# Editing a nanobody against a leucine-rich repeat protein

A glutamate set between two leucines on a β-strand marks the site considered here, on a leucine-rich repeat-containing protein from Paenibacillaceae. The strand offers backbone hydrogen bonds, and the helices and loops around it mix polar and hydrophobic side chains. Every structure and binding outcome below is computed, not measured.

Target, possibly one domain of the protein: MLGQLVNLRTLELEEVSLSNLEFLRNCPNLQRVKLKDSSIQDASALAMLESLHSLELSGCPNLGKLEELGKSASLRKITASFAQFALLKDRFDRKIDFSTITGSMTDEEDEIWYAYLKS

Starting nanobody: QVQLVESGGGLAKPGGSLRLSCVATGTVSVILNAGWYRQAPGKDRELVAEITDDGRANYADSVKGRFTISRDDAKNAVYLQMSDLKSEDTAVYYCNIHALTLFGTRARTSSYWGQGTRVTVSS

Numbering is sequential along each chain and follows no antibody scheme. In the starting design, the binder's third recognition loop, CDR3, pairs its backbone with target R9, T10 and that glutamate, E12. CDR1 meets target L2, V16 and S17, while CDR2 reaches target L18, S19 and Q41. Each trial edits the reference, the best design so far, and is compared with it.

## Trial 1: S29T and L102Y

Once S29T and L102Y are made, the predicted interaction with the target is essentially preserved. In CDR1, position 29 trades a glancing contact with target Q4 for one with M1. In CDR3, tyrosine lies against target Q4, L5 and L8, as leucine does, so the ring finds no new partner. Binder V30 loses target L2. The starting design remains the reference.

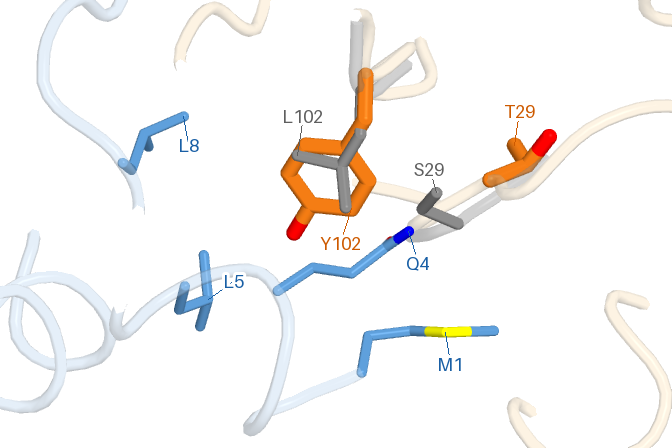
L102Y and S29T, with old side chains in gray, new ones in orange, and target M1, Q4, L5 and L8 in blue. Only one of the repeated predictions is pictured each time, with dashes for its possible hydrogen bonds; the text goes by what most predictions agree on, which may be fewer bonds.

## Trial 2: D53Y and T109S

Assuming the binder acquires D53Y and T109S, the complex is predicted to be more stable. In CDR2, aspartate rests against target L18, whereas tyrosine reaches L2 and F23. An aromatic ring plausibly suits these hydrophobic neighbors better than a charge. In CDR3, serine keeps threonine's hydrogen bonds to the backbone of target E12 and E14 and its contact with L13, but gives up V16. Binder D73 and L100 also gain target M1 and L11, respectively. Neither edit can be credited alone, and both enter the reference.

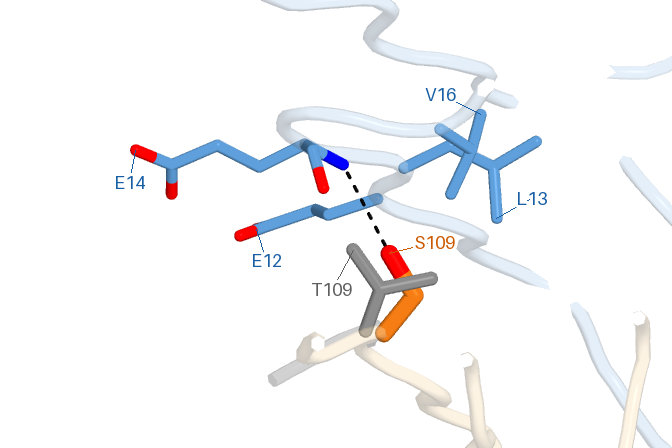
T109S beside target E12, L13, E14 and V16.

## Trial 3: V30M

V30M is predicted to make the nanobody bind the target better. Valine at this CDR1 position only grazes target Q4 and L5, but methionine settles against F23, suggesting that a longer nonpolar chain can span the gap to that ring. Binder Y53 gains packing with target L18, and both Y53 and D54 gain hydrogen bonds to target N20, while binder N33 lets go of target S17 and L18. V30M is carried forward.

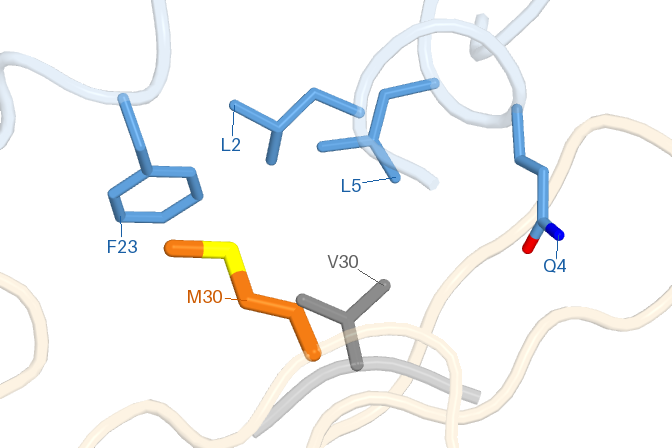
V30M with target L2, Q4, L5 and F23.

## Trial 4: Y53L and L102Y

Once Y53L and L102Y are made, the modelled interaction is undermined. Leucine at 53 still meets target F23, but loses tyrosine's contact with L18 and its hydrogen bonds to N20, E22 and F23. Binder L32 also leaves target F23, and binder D54 releases target N20. Tyrosine at 102 adds target L5 to Q4 and L8. The lost CDR2 bonds may contribute, but paired edits leave the cause open. Both are discarded.

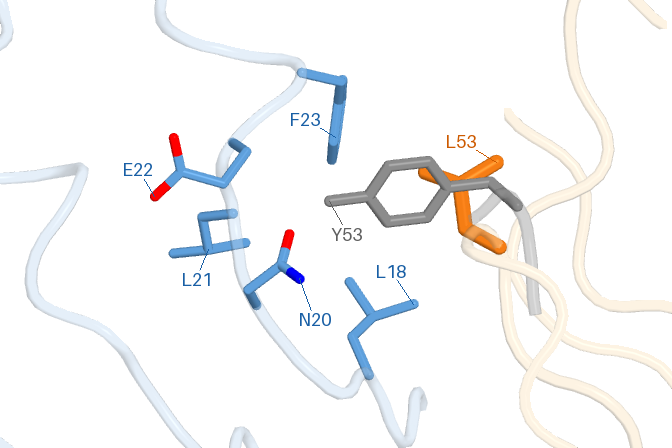
Y53L among target L18, N20, L21, E22 and F23.

## Trial 5: A107T and R108H

Assuming the binder acquires A107T and R108H, the complex is expected to be far less stable. Both lie where CDR3 runs along the target strand. Threonine keeps alanine's backbone bonds to target T10 and E12 and its contact with L8, and adds L11. Histidine replaces arginine's salt bridge to target E12 with a hydrogen bond to E14. Crowding by the branched threonine, loss of the charge pair, or both could be responsible. The reference stands.

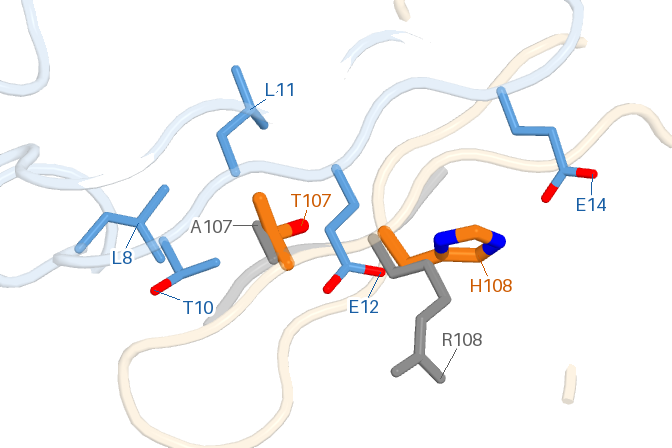
A107T and R108H with target L8, T10, L11, E12 and E14.

## Trial 6: T52S and H98M

Together, T52S and H98M make the nanobody bind better in the prediction. In CDR2, threonine brushes target S17, and serine has no lasting contact. In CDR3, histidine touches target E15 and V16 and bonds to the E15 backbone, whereas methionine keeps only V16. A nonpolar chain may suit that valine better, though the contacts do not explain the gain or show which edit supplies it. Both join the reference.

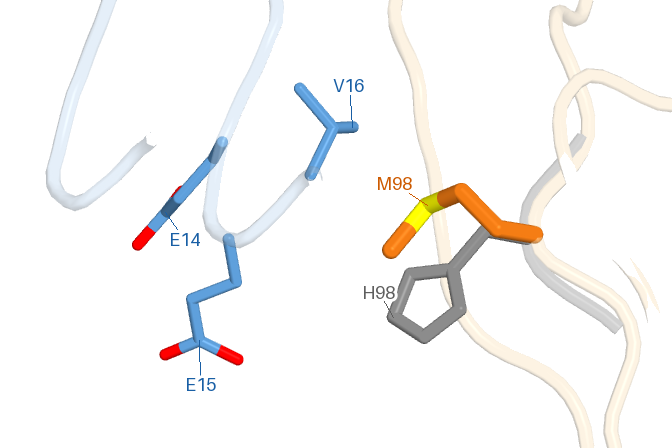
H98M beside target E14, E15 and V16.

## Trial 7: A107N

Once A107N is made, the predicted interaction is severely undermined. Alanine tucks against target L8 while its backbone pairs with T10 and E12. Asparagine loses that arrangement, instead touching target L11 and E12 and bonding to the E12 backbone. Farther away, binder Y53 loses target L18, and Y53 and D54 lose hydrogen bonds to target N20. This lone edit suggests that the paired strands leave little room for more than a methyl group. The reference keeps alanine.

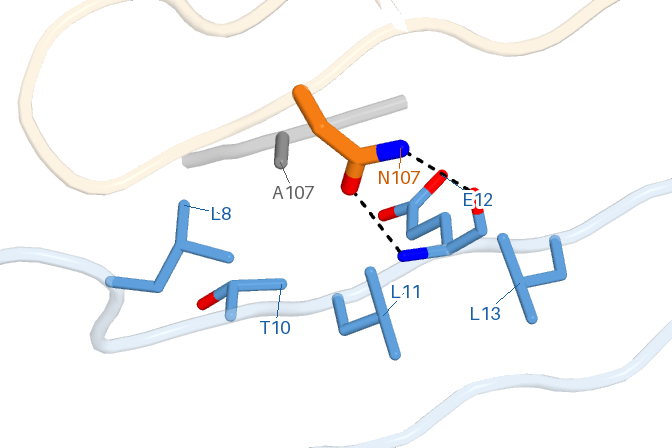
A107N with target L8, T10, L11, E12 and L13.

## Trial 8: T101P

Assuming the binder acquires T101P, the modelled complex is about as stable as before. Neither residue at this CDR3 position makes lasting contact with the target. Proline restricts the backbone, but the loop appears to accept it without benefit. The edit is not kept.

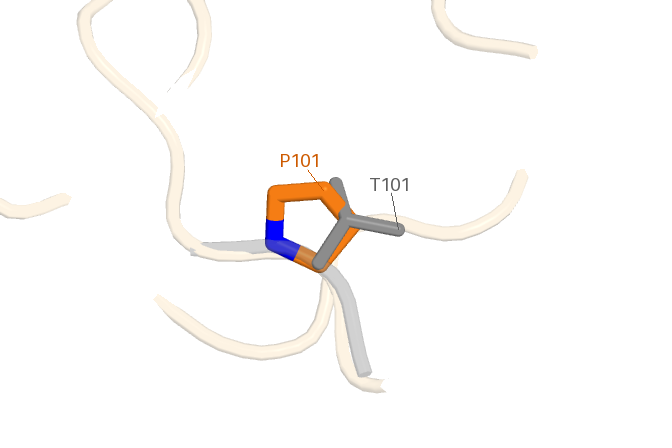
T101P, with no target residue near enough to be drawn.

## Trial 9: T105Y

T105Y is predicted to make the nanobody bind far worse. In CDR3, tyrosine preserves threonine's backbone bonds to target R9 and T10 and its packing against R9, and adds N7. Elsewhere, however, binder M30 moves from target F23 to L5, and binder Y53 loses target L18 and the N20 backbone. The bulky ring may shift how the whole nanobody sits, gaining a local contact at the expense of the other loops. The reference keeps threonine.

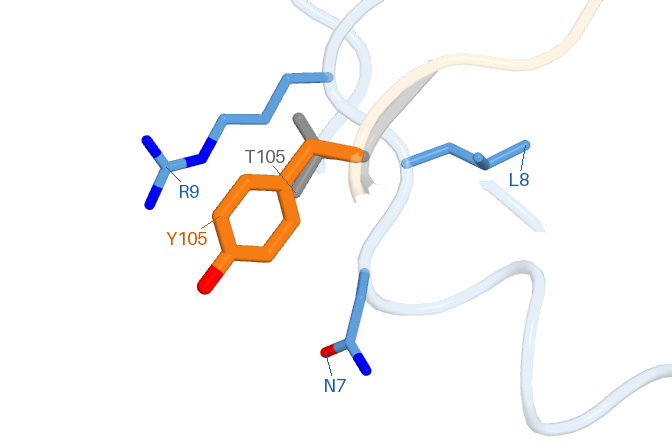
T105Y beside target N7, L8 and R9.

## Trial 10: L102F and S111D

Once L102F and S111D are made, the computed interaction stays much as in the reference. Phenylalanine retains leucine's contacts with target Q4 and L8 and extends to L5. Later in CDR3, neither serine nor aspartate at 111 engages the target steadily, so the new charge has no evident partner. Neither edit is retained.

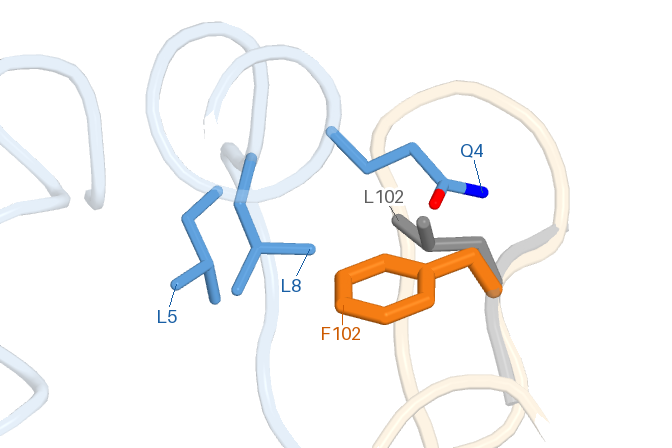
L102F with target Q4, L5 and L8.

## Trial 11: N33L and L102F

Assuming the binder acquires N33L and L102F, the complex is expected to be about equally stable. In the reference, N33 of CDR1 has no persistent target contact, and leucine only skims target S17 and L18, probably burying little surface. Phenylalanine at 102 again adds target L5. The reference is unchanged.

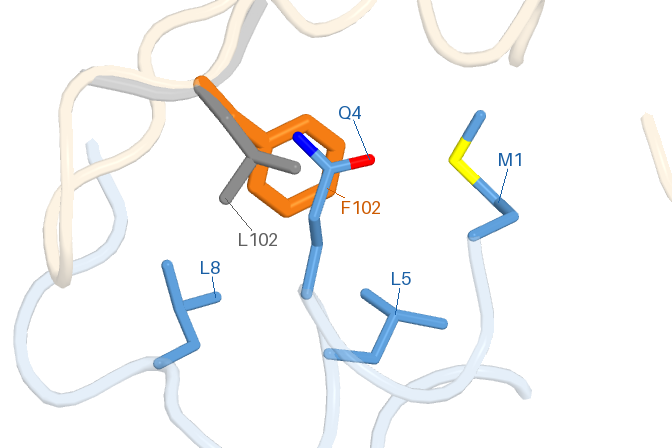
L102F with target M1, Q4, L5 and L8.

## Trial 12: V28D and S110G

V28D and S110G make the nanobody bind worse in the model. In CDR1, valine has no regular target partner, and aspartate only brushes target Q4. Position 110 in CDR3 lacks lasting contact before and after. The contacts therefore do not explain the decline, although glycine's flexibility might loosen the neighboring paired strand. Both edits are dropped.

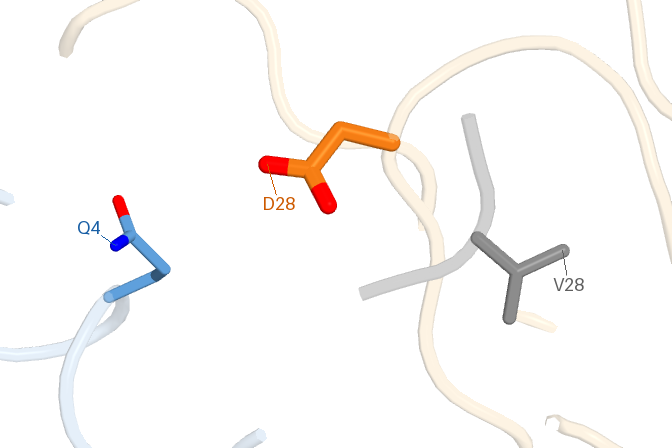
V28D near target Q4.

## Trial 13: S29L and M30L

Once S29L and M30L are made, the predicted interaction is largely preserved. Serine at 29 grazes target M1 and Q4, whereas leucine rests against Q4 and L5. Leucine at 30 maintains methionine's contact with target F23, suggesting that either nonpolar chain can serve, although the edits could offset each other. The reference stays as it is.

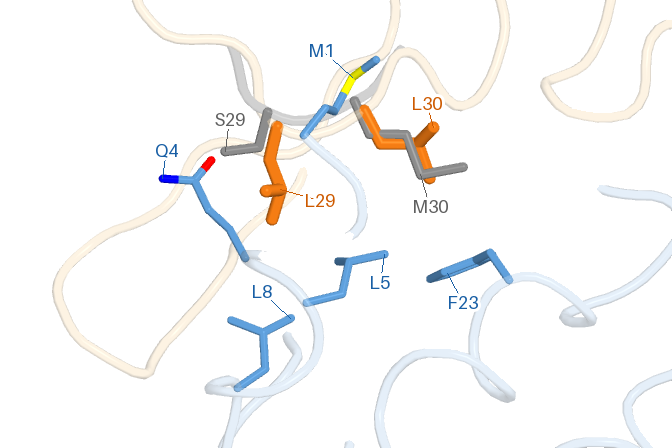
S29L and M30L with target M1, Q4, L5, L8 and F23.

## Trial 14: M98L and A107H

Assuming the binder acquires M98L and A107H, the complex is predicted to be far less stable. In the reference, M98 meets target V16, and A107 sits against target L8 while pairing with the strand. The variant cannot be placed reliably on the target, so its contacts are unknown. An oversized histidine at 107 would fit trials 5 and 7, but M98L may contribute. Neither is kept.

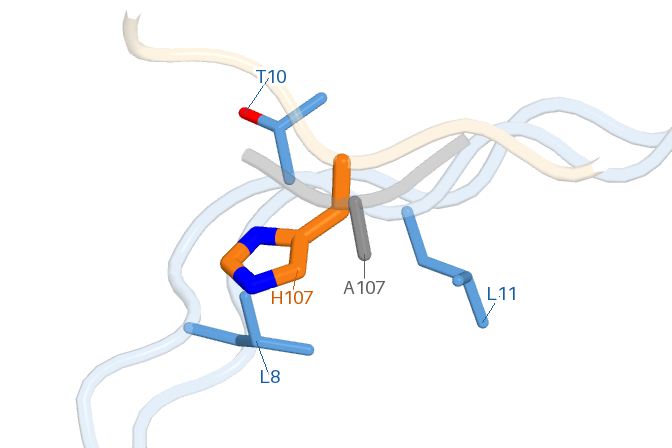
A107H, with the variant laid onto the reference's pose, beside target L8, T10 and L11.

## Trial 15: Y53L and G104L

With Y53L and G104L, the nanobody is predicted to bind much as before. Leucine at 53 holds target F23 but loses L18 and the hydrogen bonds to N20 and E22. Binder D54 releases target N20, while binder N33 gains a bond to the backbone of target S17. Position 104 in CDR3 has no steady partner as glycine or leucine. Losing tyrosine's bonds is thus not always costly, and the contrast with trial 4 may reflect the companion edit or the changed reference. Neither edit is adopted.

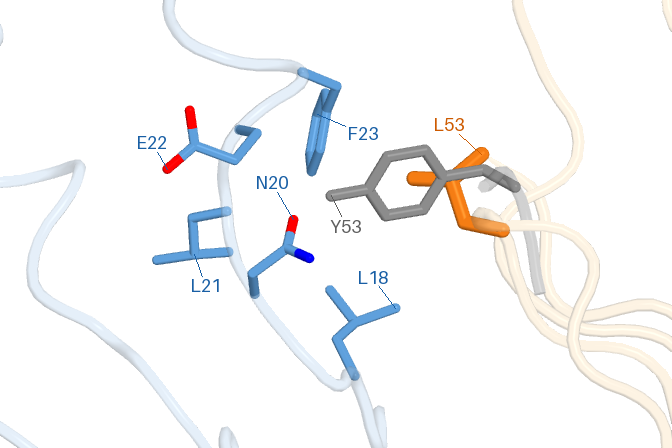
Y53L with target L18, N20, L21, E22 and F23.

## Trial 16: L102F

Once L102F is made alone, the modelled interaction remains about the same. The ring adds target L5 to leucine's contacts with Q4 and L8. This patch apparently accommodates an aromatic side chain without rewarding it, and the reference keeps leucine.

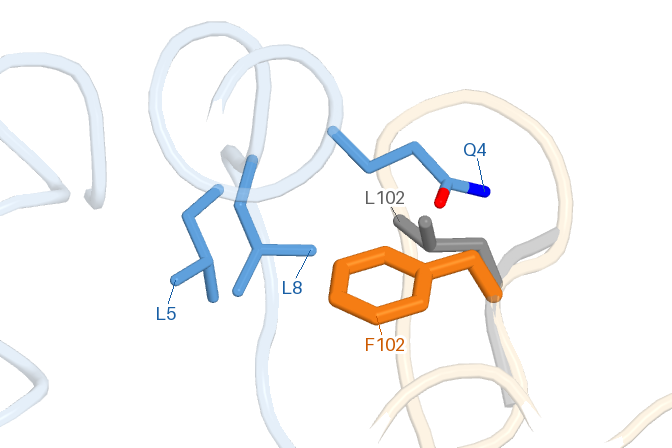
L102F beside target Q4, L5 and L8.

## The final design and what the target favors

The best design is the reference set in trial 6. It carries V30M, T52S, D53Y, H98M and T109S, has a confidently modelled interface, and is predicted to bind far better than the start.

Final nanobody: QVQLVESGGGLAKPGGSLRLSCVATGTVSMILNAGWYRQAPGKDRELVAEISYDGRANYADSVKGRFTISRDDAKNAVYLQMSDLKSEDTAVYYCNIMALTLFGTRARSSSYWGQGTRVTVSS

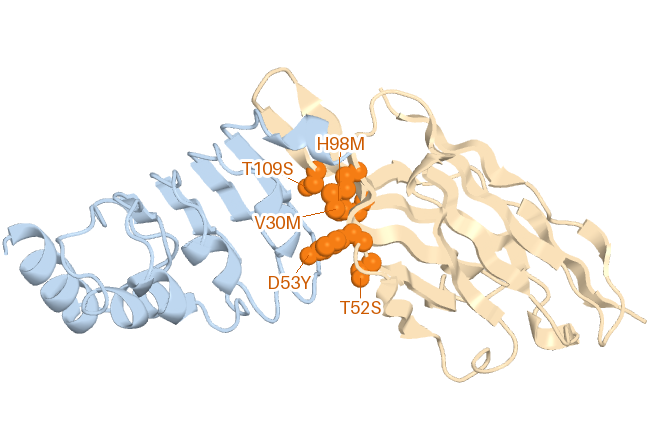
The final complex, with the target in pale blue, the binder in pale orange, and side chains that differ from the start as orange spheres.

The predictions favor a CDR3 whose backbone pairs with target R9, T10 and E12 through binder positions 105, 107 and 109. Alanine is preferred at 107, threonine over tyrosine at 105, and serine serves at 109. Between them, binder R106 and R108 offer positive charges to target E12.

Around this strand, they favor nonpolar contacts. A long hydrophobic chain at binder 30 joins L32 and Y53 against target F23, while binder M98, L100 and L102 cover target V16, L11 and L8, respectively. Tyrosine at 53 also bonds to target N20 and E22, although leucine is tolerated there in one setting.

Aromatic rings at 102 bring no predicted advantage. The changes to avoid are a larger side chain at 107 and a bulky ring at 105, while R108H, V28D and S110G, each tried only in a pair, call for caution.